# Tuning a nanobody against a branched-chain amino acid aminotransferase

The surface covered by this nanobody was a set of β-strands and neighbouring loops on the branched-chain amino acid aminotransferase from Campylobacterota. It offered aromatic and aliphatic side chains, exposed backbone and a number of charged groups.

Target sequence, possibly one domain of the enzyme: MHPASPLLLETIKIEEGEVFNLPYHQARLDHSRSTLFNAEDPLSLSKIIEAPQKGLYRCRILYDTQLHSIEYIPYVPKKITTLRIIPSNIEYAHKYADREAFDTLLRMNSNVDEIIIEKEGLLTDTTISNIAFYDGGKWVTPVKPLLQGTMRSKLIDEGFLATADITKEALHKYTHVALINAMIGFKILNHYDIRT

Starting nanobody (VHH): EVQLQASGGGFVQPGGSLRLSCAASGSKISFFSVGWFRQAPGKEREFVSAIRSSGGGKSYYADSVKGRFTISRDNSKNTVYLQMNSLRAEDTATYYCAPYPWDREEGGYPYWGQGTQVTVSS

A model of the two together, with the target as the first chain:
């Protein structure tokens, strides 16, 4: 494997000029730059974002030790109904711009809309989101996700999500599933089919 | 609502030229990079060309079209163009424009329109 520094993404919701959850995105960027690059000089998102005032955008920020690009991409969410649980050893503790490992798993499972990655017997994330399940009293998200999502972090801080280890065998104990990411927020799936 | 609409296709003889337009509505084309893609029947969609939103509008081309196609951006008309010269039968496809890079990050759907048909035949 090559020693080149990885490129990272922040994907920030901008809707009608409002920049969502910026402190969480700033914290993740700071953590990743410190951990991966030992970069402690500030890179302030509030100073580089020039929010479009109308519409819904995916603000895509590519960075490593410095800013590489910022773009405001119109966002239309894709409907997700079918998911398959796939065992994998993928590491995605930082939001790498290189998503080839996810793309490969999706190509191998082209008959479903998304996959749920199972790591060491425990459910983690989809390729685009954290997940949560409803047990009849509370929403529970995997305690060990692939990625510490910004919306997941916010919902945990607010007391909305509890954490637990979740196995595919225990899924019958839950009645609902939600996908969680910066663009969709907390999205309960009205119609879904989870396959093993 | 934001749309990217490809237009300007048609029927043309080999060696001919066409100019495709990718017009944005509901957003400024200057906000993002734009790519042109094409898909022939029975084949997978392939990259044709892209133009950056920044960096002086740097342009990229697939090897199969390099030297024959030119991408350009006119922010005042909110439009990206693809000038296609020296057209060949293998350029026959439906052409689409979309934000670039096109990916599934955050579950987004980058497709913004029906595309425009280009048919190159004698």
């Amino acid at each position: 494997m090559h020693p080149a520094s990885p490129l990272l993404l922040e994907t920030i919701k901008i809707e009608e000029g409002e920049v969502f959850n910026l402190p969480y995105h700033q914290a993740r960027l700071d953590h990743s730059r410190s951990t991966l690059f030992n970069a402690e000089d500030p890179l302030s998102l509030s100073k580089i974002i020039e929010a479009p005032q109308k519409g819904l955008y995916r603000c895509r920020i590519l960075y490593d030790t410095q800013l590489h690009s910022i773009e405001y991409i119109p966002y239309v969410p894709k409907k997700i109904t079918t998911l398959r649980i796939i065992p994998s050893n993928i590491e995605y503790a930082h939001k790498y711009a290189d998503r080839e490992a996810f793309d490969t798993l999706l190509r191998m499972n082209s008959n479903v809309d998304e996959i749920i990655i199972e790591k060491e017997g425990l459910l983690t994330d989809t390729t685009i989101s954290n997940i949560a399940f409803y047990d009849g009293g509370k929403w529970v998200t995997p305690v060990k996700p692939l990625l510490q999502g910004t919306m997941r972090s916010k919902l945990i801080d607010e007391g909305f999500l509890a954490t637990a280890d979740i196995t595919k065998e225990a899924l019958h104990k839950y009645t609902h599933v939600a996908l969680i990411n910066a663009m969709i927020g907390f999205k309960i799936l009205n119609h879904y089919d989870i396959r093993t | 609502e934001v749309q990217l609409q490809a237009s300007g296709g048609g029927f043309v003889q080999p060696g001919g030229s066409l100019r495709l337009s990718c017009a944005a509505s509901g957003s400024k084309i200057s906000f993002f990079s734009v790519g042109w893609f094409r898909q022939a029947p029975g084949k997978e969609r392939e990259f044709v060309s892209a133009i950056r939103s920044s960096g002086g509008g740097k342009s990229y081309y697939a090897d199969s079209v390099k030297g024959r196609f030119t991408i350009s951006r006119d922010n005042s008309k909110n439009t990206v163009y693809l000038q296609m010269n020296s057209l060949r039968a293998e350029d026959t496809a439906t052409y689409y424009c979309a934000p670039y890079p096109w990916d599934r990050e955050e579950g987004g759907y980058p497709y913004w329109g029906q595309g425009t048909q280009v048919t190159v035949s004698s």

Every structure and binding outcome here was computed, and nothing was measured. Numbering runs sequentially along each chain rather than following an antibody scheme. Each round was built on, and compared with, the best design so far, called the reference.

## 1. S27T + F31Y

In the binder's CDR1, S27 lay against target Y57 and hydrogen-bonded to it. Binder F31 nestled among target P52, Y57 and Y72, pairing its backbone with that of Y72. Under S27T + F31Y, predicted binding was better, and this design became the reference.

T27 kept the hydrogen bond and now rested on target P74, while Y31 reproduced the contacts of the phenylalanine. The added methyl may have filled a little space, or the added hydroxyl may have suited a partly exposed ring. This round could not separate the two.

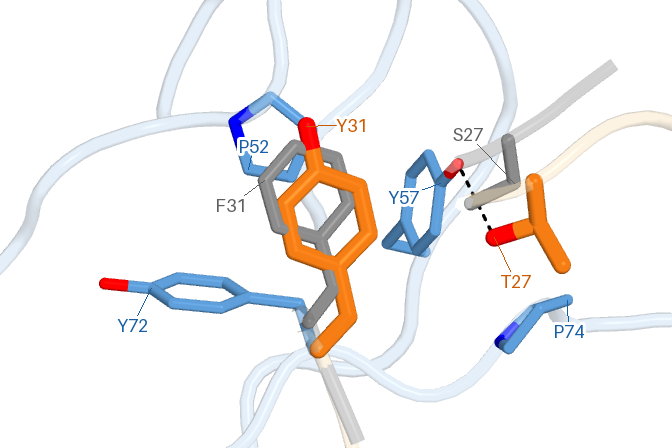
S27T and F31Y beside target P52, Y57, Y72 and P74, with old side chains in gray, new ones in orange and target residues in blue. Here and below, any dashes link polar atoms that lie close in one sampled model; the description keeps to bonds found in a majority of the models.

## 2. T27Y + Y100W

Binder T27 hydrogen-bonded to target Y57 and touched P74, whereas Y100 in CDR3 only grazed target E71. The binder with T27Y + Y100W was expected to bind less avidly than the reference, so it was dropped.

Y27 lay against target Y57 and P74 without the hydrogen bond, and W100 still only grazed E71. Trading a polar contact for bulk may have been the cost, though the tryptophan could also have disturbed CDR3.

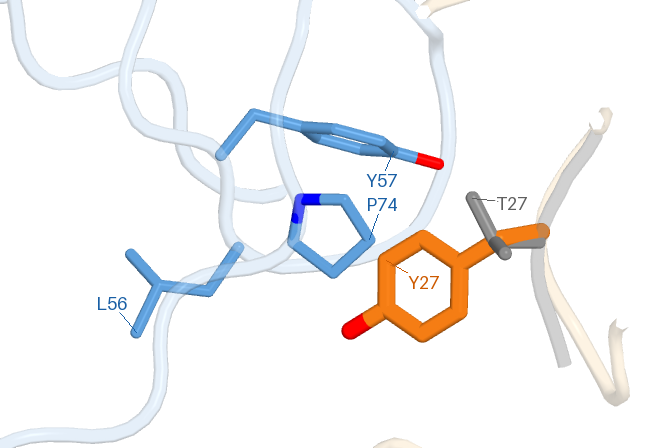
T27Y with target L56, Y57 and P74.

## 3. G26D + Y31L + F32I

Binder G26 brushed target Y57, Y31 occupied the target's P52/Y57/Y72 patch, and F32 covered target I73 and P74. G26D + Y31L + F32I greatly weakened predicted binding, and the reference stayed.

The complex could not be modelled reliably, so there were no new contacts to read. Branched aliphatic side chains may have been poor replacements for flat rings, and losing glycine could have strained the loop.

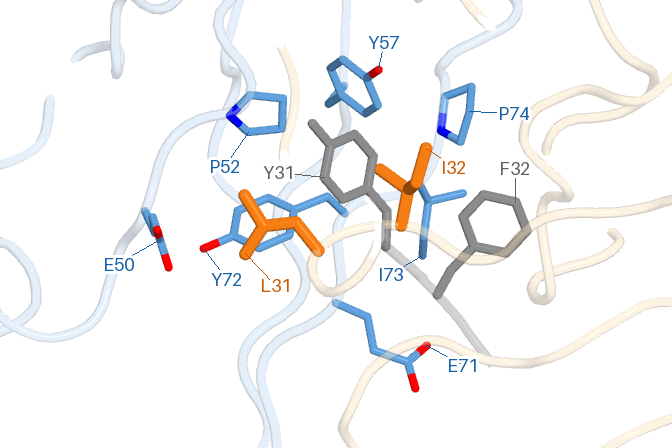
Y31L and F32I with target residues including P52, Y57, Y72, I73 and P74.

## 4. P101A + W102E + G108E

In CDR3, P101 leaned on target R60, W102 had no lasting contact, and G108 skimmed target Y75, V76 and K78. Grafting P101A + W102E + G108E onto the reference improved its modelled grip on the target, and all three were carried forward.

A101 only lightly touched target R58, R60 and I73, and neither glutamate found a steady partner. Elsewhere, binder D103 settled against target L9 and binder E105 against target R99, while binder E106 lost backbone hydrogen bonds to target Y75 and N181. Binder R104 exchanged one like-charged target neighbour, K78, for another, R107.

Direct contacts did not explain the gain. Extra negative charge near a basic surface may have helped, as may loop relaxation after removing proline.

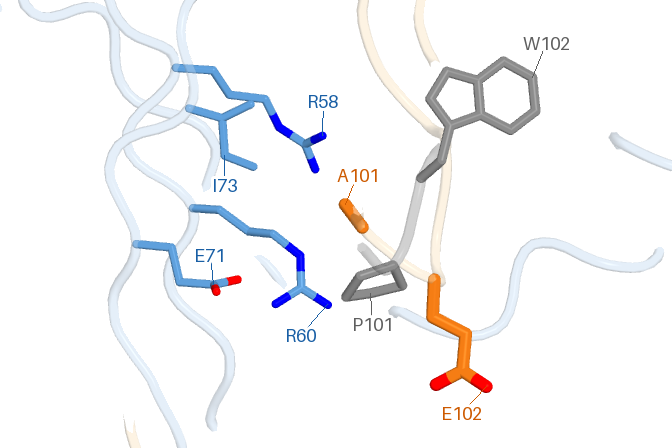
P101A and W102E with target R58, R60, E71 and I73.

## 5. E106Y

In the new reference, binder E106 made only glancing contact with target T11, R58, Y75, I128, N181 and M183. After E106Y, the computed affinity was about the same, and the glutamate was retained.

Y106 merely brushed target R58. One loosely engaged side chain had apparently replaced another, with little gained or lost.

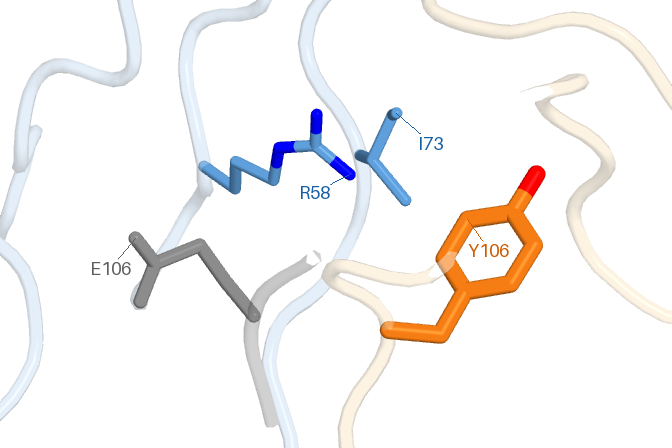
E106Y with target R58 and I73, the old binder overlaid on the new pose.

## 6. F32N + E106Q

Binder F32 spanned target Y72, I73 and P74, while binder E106 sat loosely near target T11, N181 and their neighbours. Under F32N + E106Q, predicted binding was far worse, and neither substitution was kept.

N32 retained only target I73. Q106 met target I128, and binder P99 reached target P74. Since position 106 had just tolerated tyrosine, the likelier cause was exchanging the F32 ring for a small polar amide over a hydrophobic surface.

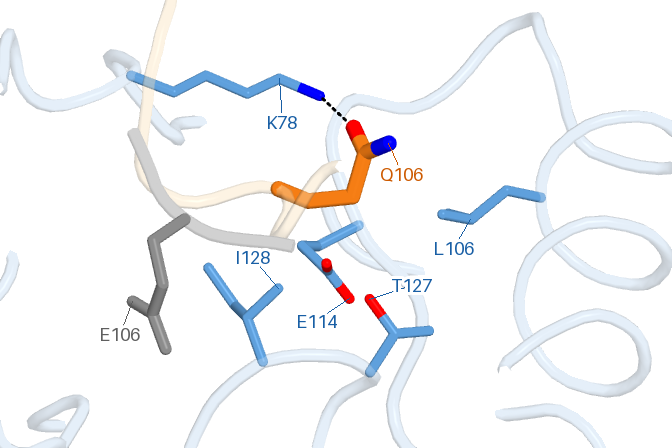
E106Q with target residues including K78, T127 and I128, the old binder overlaid on the new pose.

## 7. Y31L + F32Y + E108G

Binder Y31 sat against target P52, Y57 and Y72, and F32 against target Y72, I73 and P74. Binder E108 had no stable partner. The binder with Y31L + F32Y + E108G was expected to bind far less avidly than the reference and was discarded.

No dependable pose emerged. As in round 3, both CDR1 aromatic positions had changed, which made them the main suspects, although the lost charge at 108 could have contributed.

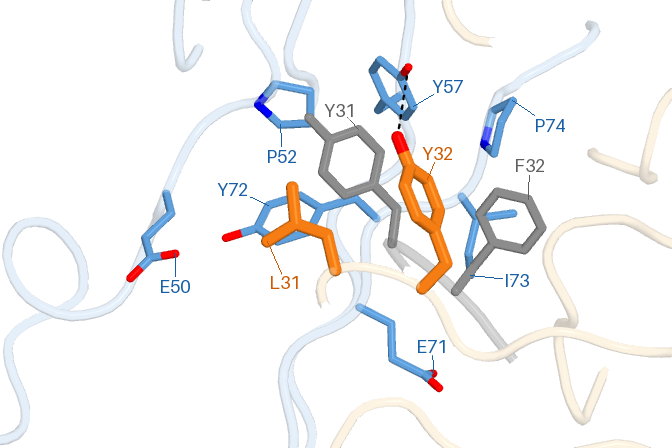
Y31L and F32Y with target residues including P52, Y57, Y72, I73 and P74.

## 8. Y31P + S33P + S54Y

Besides its ring contacts, binder Y31 paired its backbone with target Y72. Binder S33 hydrogen-bonded to target E71 through backbone and side chain, and S54 in CDR2 grazed target S69. Y31P + S33P + S54Y sharply weakened predicted binding, leaving the reference in place.

The nanobody adopted a different pose. P31 kept its contacts with target Y72, including the backbone bond, but lost P52 and Y57. P33 rested on target I73, and Y54 on target L62, S69 and E71. Proline has neither a backbone NH nor a hydroxyl, which plausibly explained the lost bonds from position 33. Removing the ring at 31 probably hurt too.

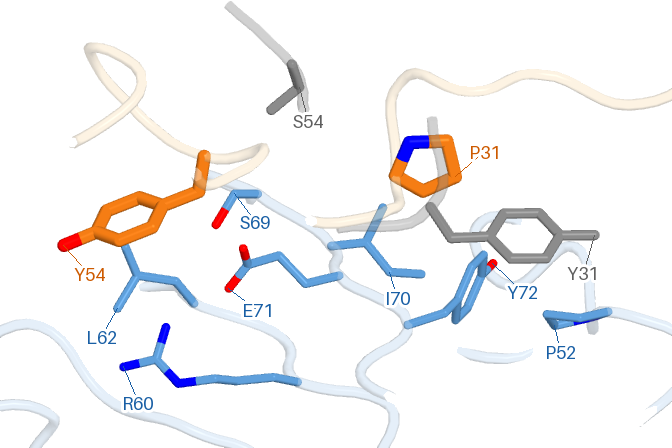
Y31P and S54Y with target residues including P52, L62, S69, E71 and Y72.

## 9. E105D

Binder E105 hydrogen-bonded to target T11, formed salt bridges with R58 and K95, and lay against R99. After E105D, the predicted affinity was higher, and this design became the reference.

D105 kept target T11 and K95 but bridged to R99 in place of R58. Next door, binder E106 gained contact with target N181 and hydrogen bonds to Y75 and the A182 backbone. Binder R104 also no longer sat close to target R107.

This lone substitution preserved the charge, so the gain probably came from geometry. A side chain shorter by one methylene seemed to let the surrounding loop seat more closely.

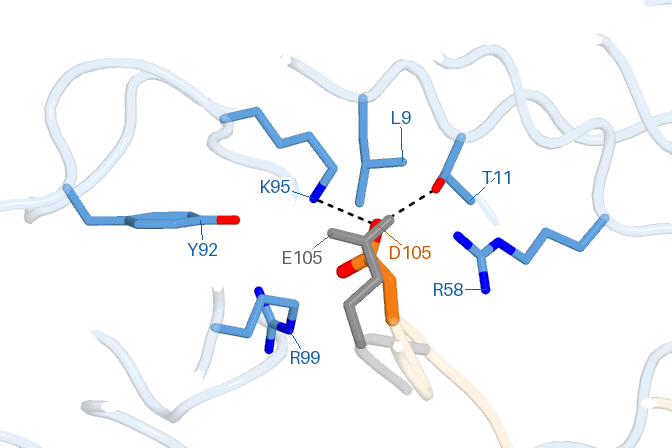
E105D with target L9, T11, R58, Y92, K95 and R99.

## 10. T27S

By now, binder T27 was held only by its hydrogen bond to target Y57. Under T27S, predicted binding was essentially unaffected, and threonine stayed.

S27 made the same bond, so the methyl appeared dispensable. That hinted that F31Y had supplied the gain in round 1, although the background had since changed.

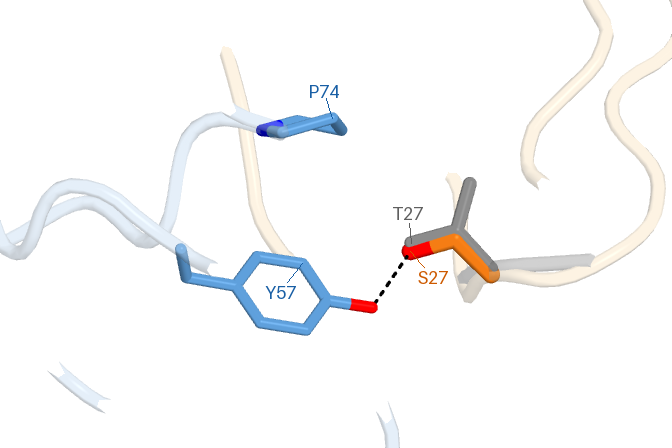
T27S with target Y57 and P74.

## 11. R52T

R52 in the binder's CDR2 sat near target R60, a seemingly repulsive pairing. The binder with R52T was expected to bind less avidly than the reference, so arginine remained.

T52 made no persistent contact, and binder E106 lost its hydrogen bond to the backbone of target M183. The local contacts did not explain the decline. The arginine may have supported the binder's loop conformation, a role that could outweigh a nearby like charge.

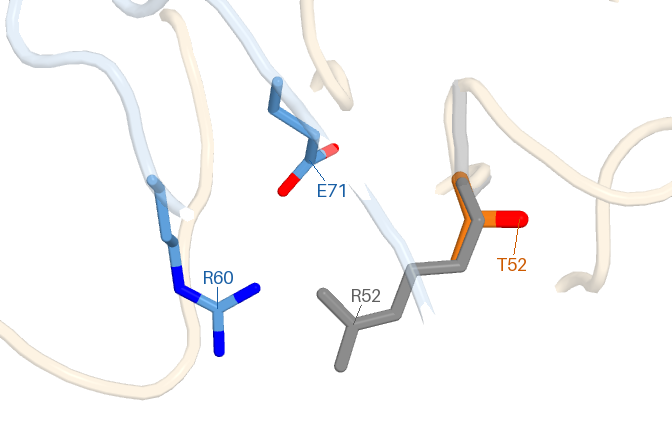
R52T with target R60 and E71.

## 12. T27I + F32Y + P99Y

Binder T27 bonded to target Y57, F32 covered target I73 and P74, and P99 just reached target I73. T27I + F32Y + P99Y severely weakened computed binding, and none was carried forward.

The pose was too uncertain to interpret. Isoleucine removed the hydroxyl at 27, and either tyrosine could have crowded the area around target I73, but these remained guesses.

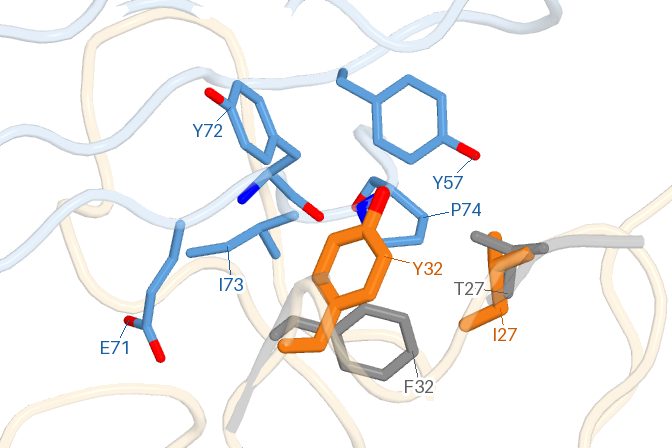
T27I and F32Y with target Y57, E71, Y72, I73 and P74, the variant overlaid on the earlier design's pose.

## 13. D103S + E106Y + Y109Q

Binder D103 touched target L9, formed salt bridges with R58 and R60, and also bonded to R58 through its backbone. Binder E106 bridged to target K95 and fitted against T11 and N181–M183, with hydrogen bonds to Y75, A182 and M183. Binder Y109 skimmed target V76. Grafting D103S + E106Y + Y109Q onto the reference loosened its predicted grip, and the variant was set aside.

S103 hydrogen-bonded to target R60 and the A97 backbone. Y106 covered much of the old site without the polar bonds, and Q109 remained marginal. Binder D105 switched from target K95 and R99 to R58, while the backbone of binder R104 bonded to R99. Removing both acids probably disrupted the charge network, though neither loss was isolated.

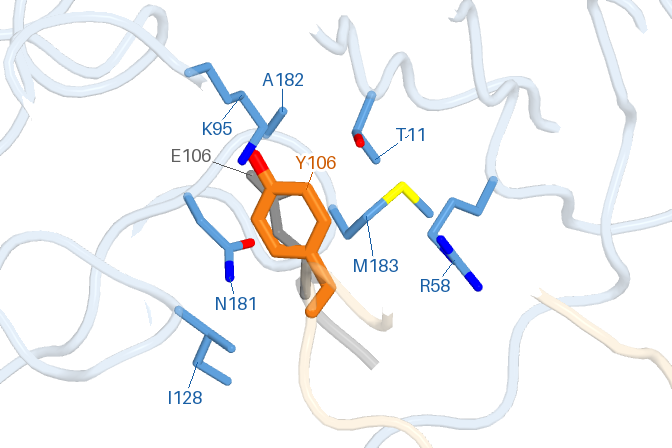
E106Y with target T11, R58, K95, I128, N181, A182 and M183.

## 14. F32Y + D103Q

Binder F32 rested on target I73 and P74, and binder D103 engaged target L9, R58 and R60. After F32Y + D103Q, the modelled affinity was far lower, and the reference held.

Y32 still touched target I73 and P74, but the pose shifted. Q103 only grazed target R60, A97 and D98, and binder D105 lost its salt bridges to target K95 and R99. Neutralising position 103 may have unseated CDR3, and accommodating the hydroxyl at 32 may have added to the damage.

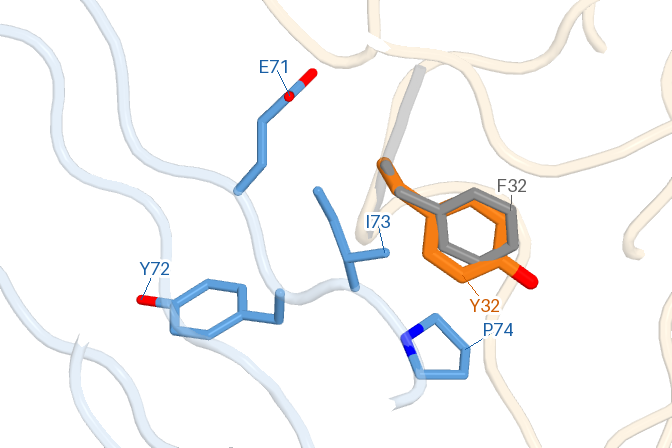
F32Y with target E71, Y72, I73 and P74.

## 15. S54N + E106N

Binder S54 lightly touched target S69, while binder E106 held its site between target T11, K95 and N181–M183. Under S54N + E106N, predicted binding was about the same, so the reference was kept.

N54 gained a hydrogen bond to the backbone of target I70. N106 lost the K95 salt bridge but preserved most of the packing and the hydrogen bonds to target Y75, A182 and M183. Either the charge at 106 mattered little, or the new bond at 54 offset its loss.

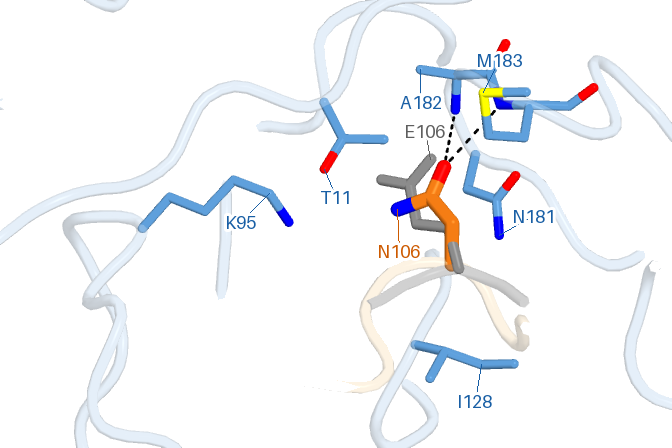
E106N with target T11, K95, I128, N181, A182 and M183.

## The resulting design and what the target favored

The best design came from round 9 and carried S27T + F31Y + P101A + W102E + E105D + G108E. It was predicted to bind far better than the starting nanobody, with a confidently modelled interface.

Its sequence: EVQLQASGGGFVQPGGSLRLSCAASGTKISYFSVGWFRQAPGKEREFVSAIRSSGGGKSYYADSVKGRFTISRDNSKNTVYLQMNSLRAEDTATYYCAPYAEDRDEGEYPYWGQGTQVTVSS

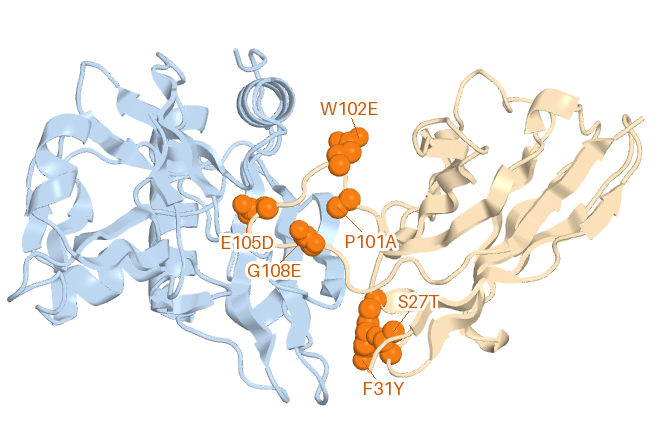
The whole final complex, with the target in pale blue, the binder in pale orange and side chains that differ from the start as orange spheres.

In CDR1, the predictions favored an aromatic ring at 31 against target P52, Y57 and Y72, and phenylalanine at 32 over target I73 and P74. Small hydroxyl residues accompanied them: serine or threonine at 27 for target Y57, and serines at 33 and, in CDR2, 53 for target E71.

In CDR3, they favored acids facing the basic patch, with aspartate at 103 for target R58 and R60, and aspartate over glutamate at 105 for target T11, K95 and R99. Position 106 was more permissive, since glutamate and asparagine both reached the target's A182–M183 backbone. Binder E108 ended up pairing its backbone with target V76 and lying against K78.

The predictions argued against replacing binder R52 merely to relieve a like charge. They also disfavored designs with larger hydrophobic residues at 27, leucine or proline at 31, proline at 33, or a neutral residue at 103, although those substitutions were only tried in combination. The same caveat applied to the strongest pattern: every design that replaced F32, even with tyrosine, was predicted to bind far worse.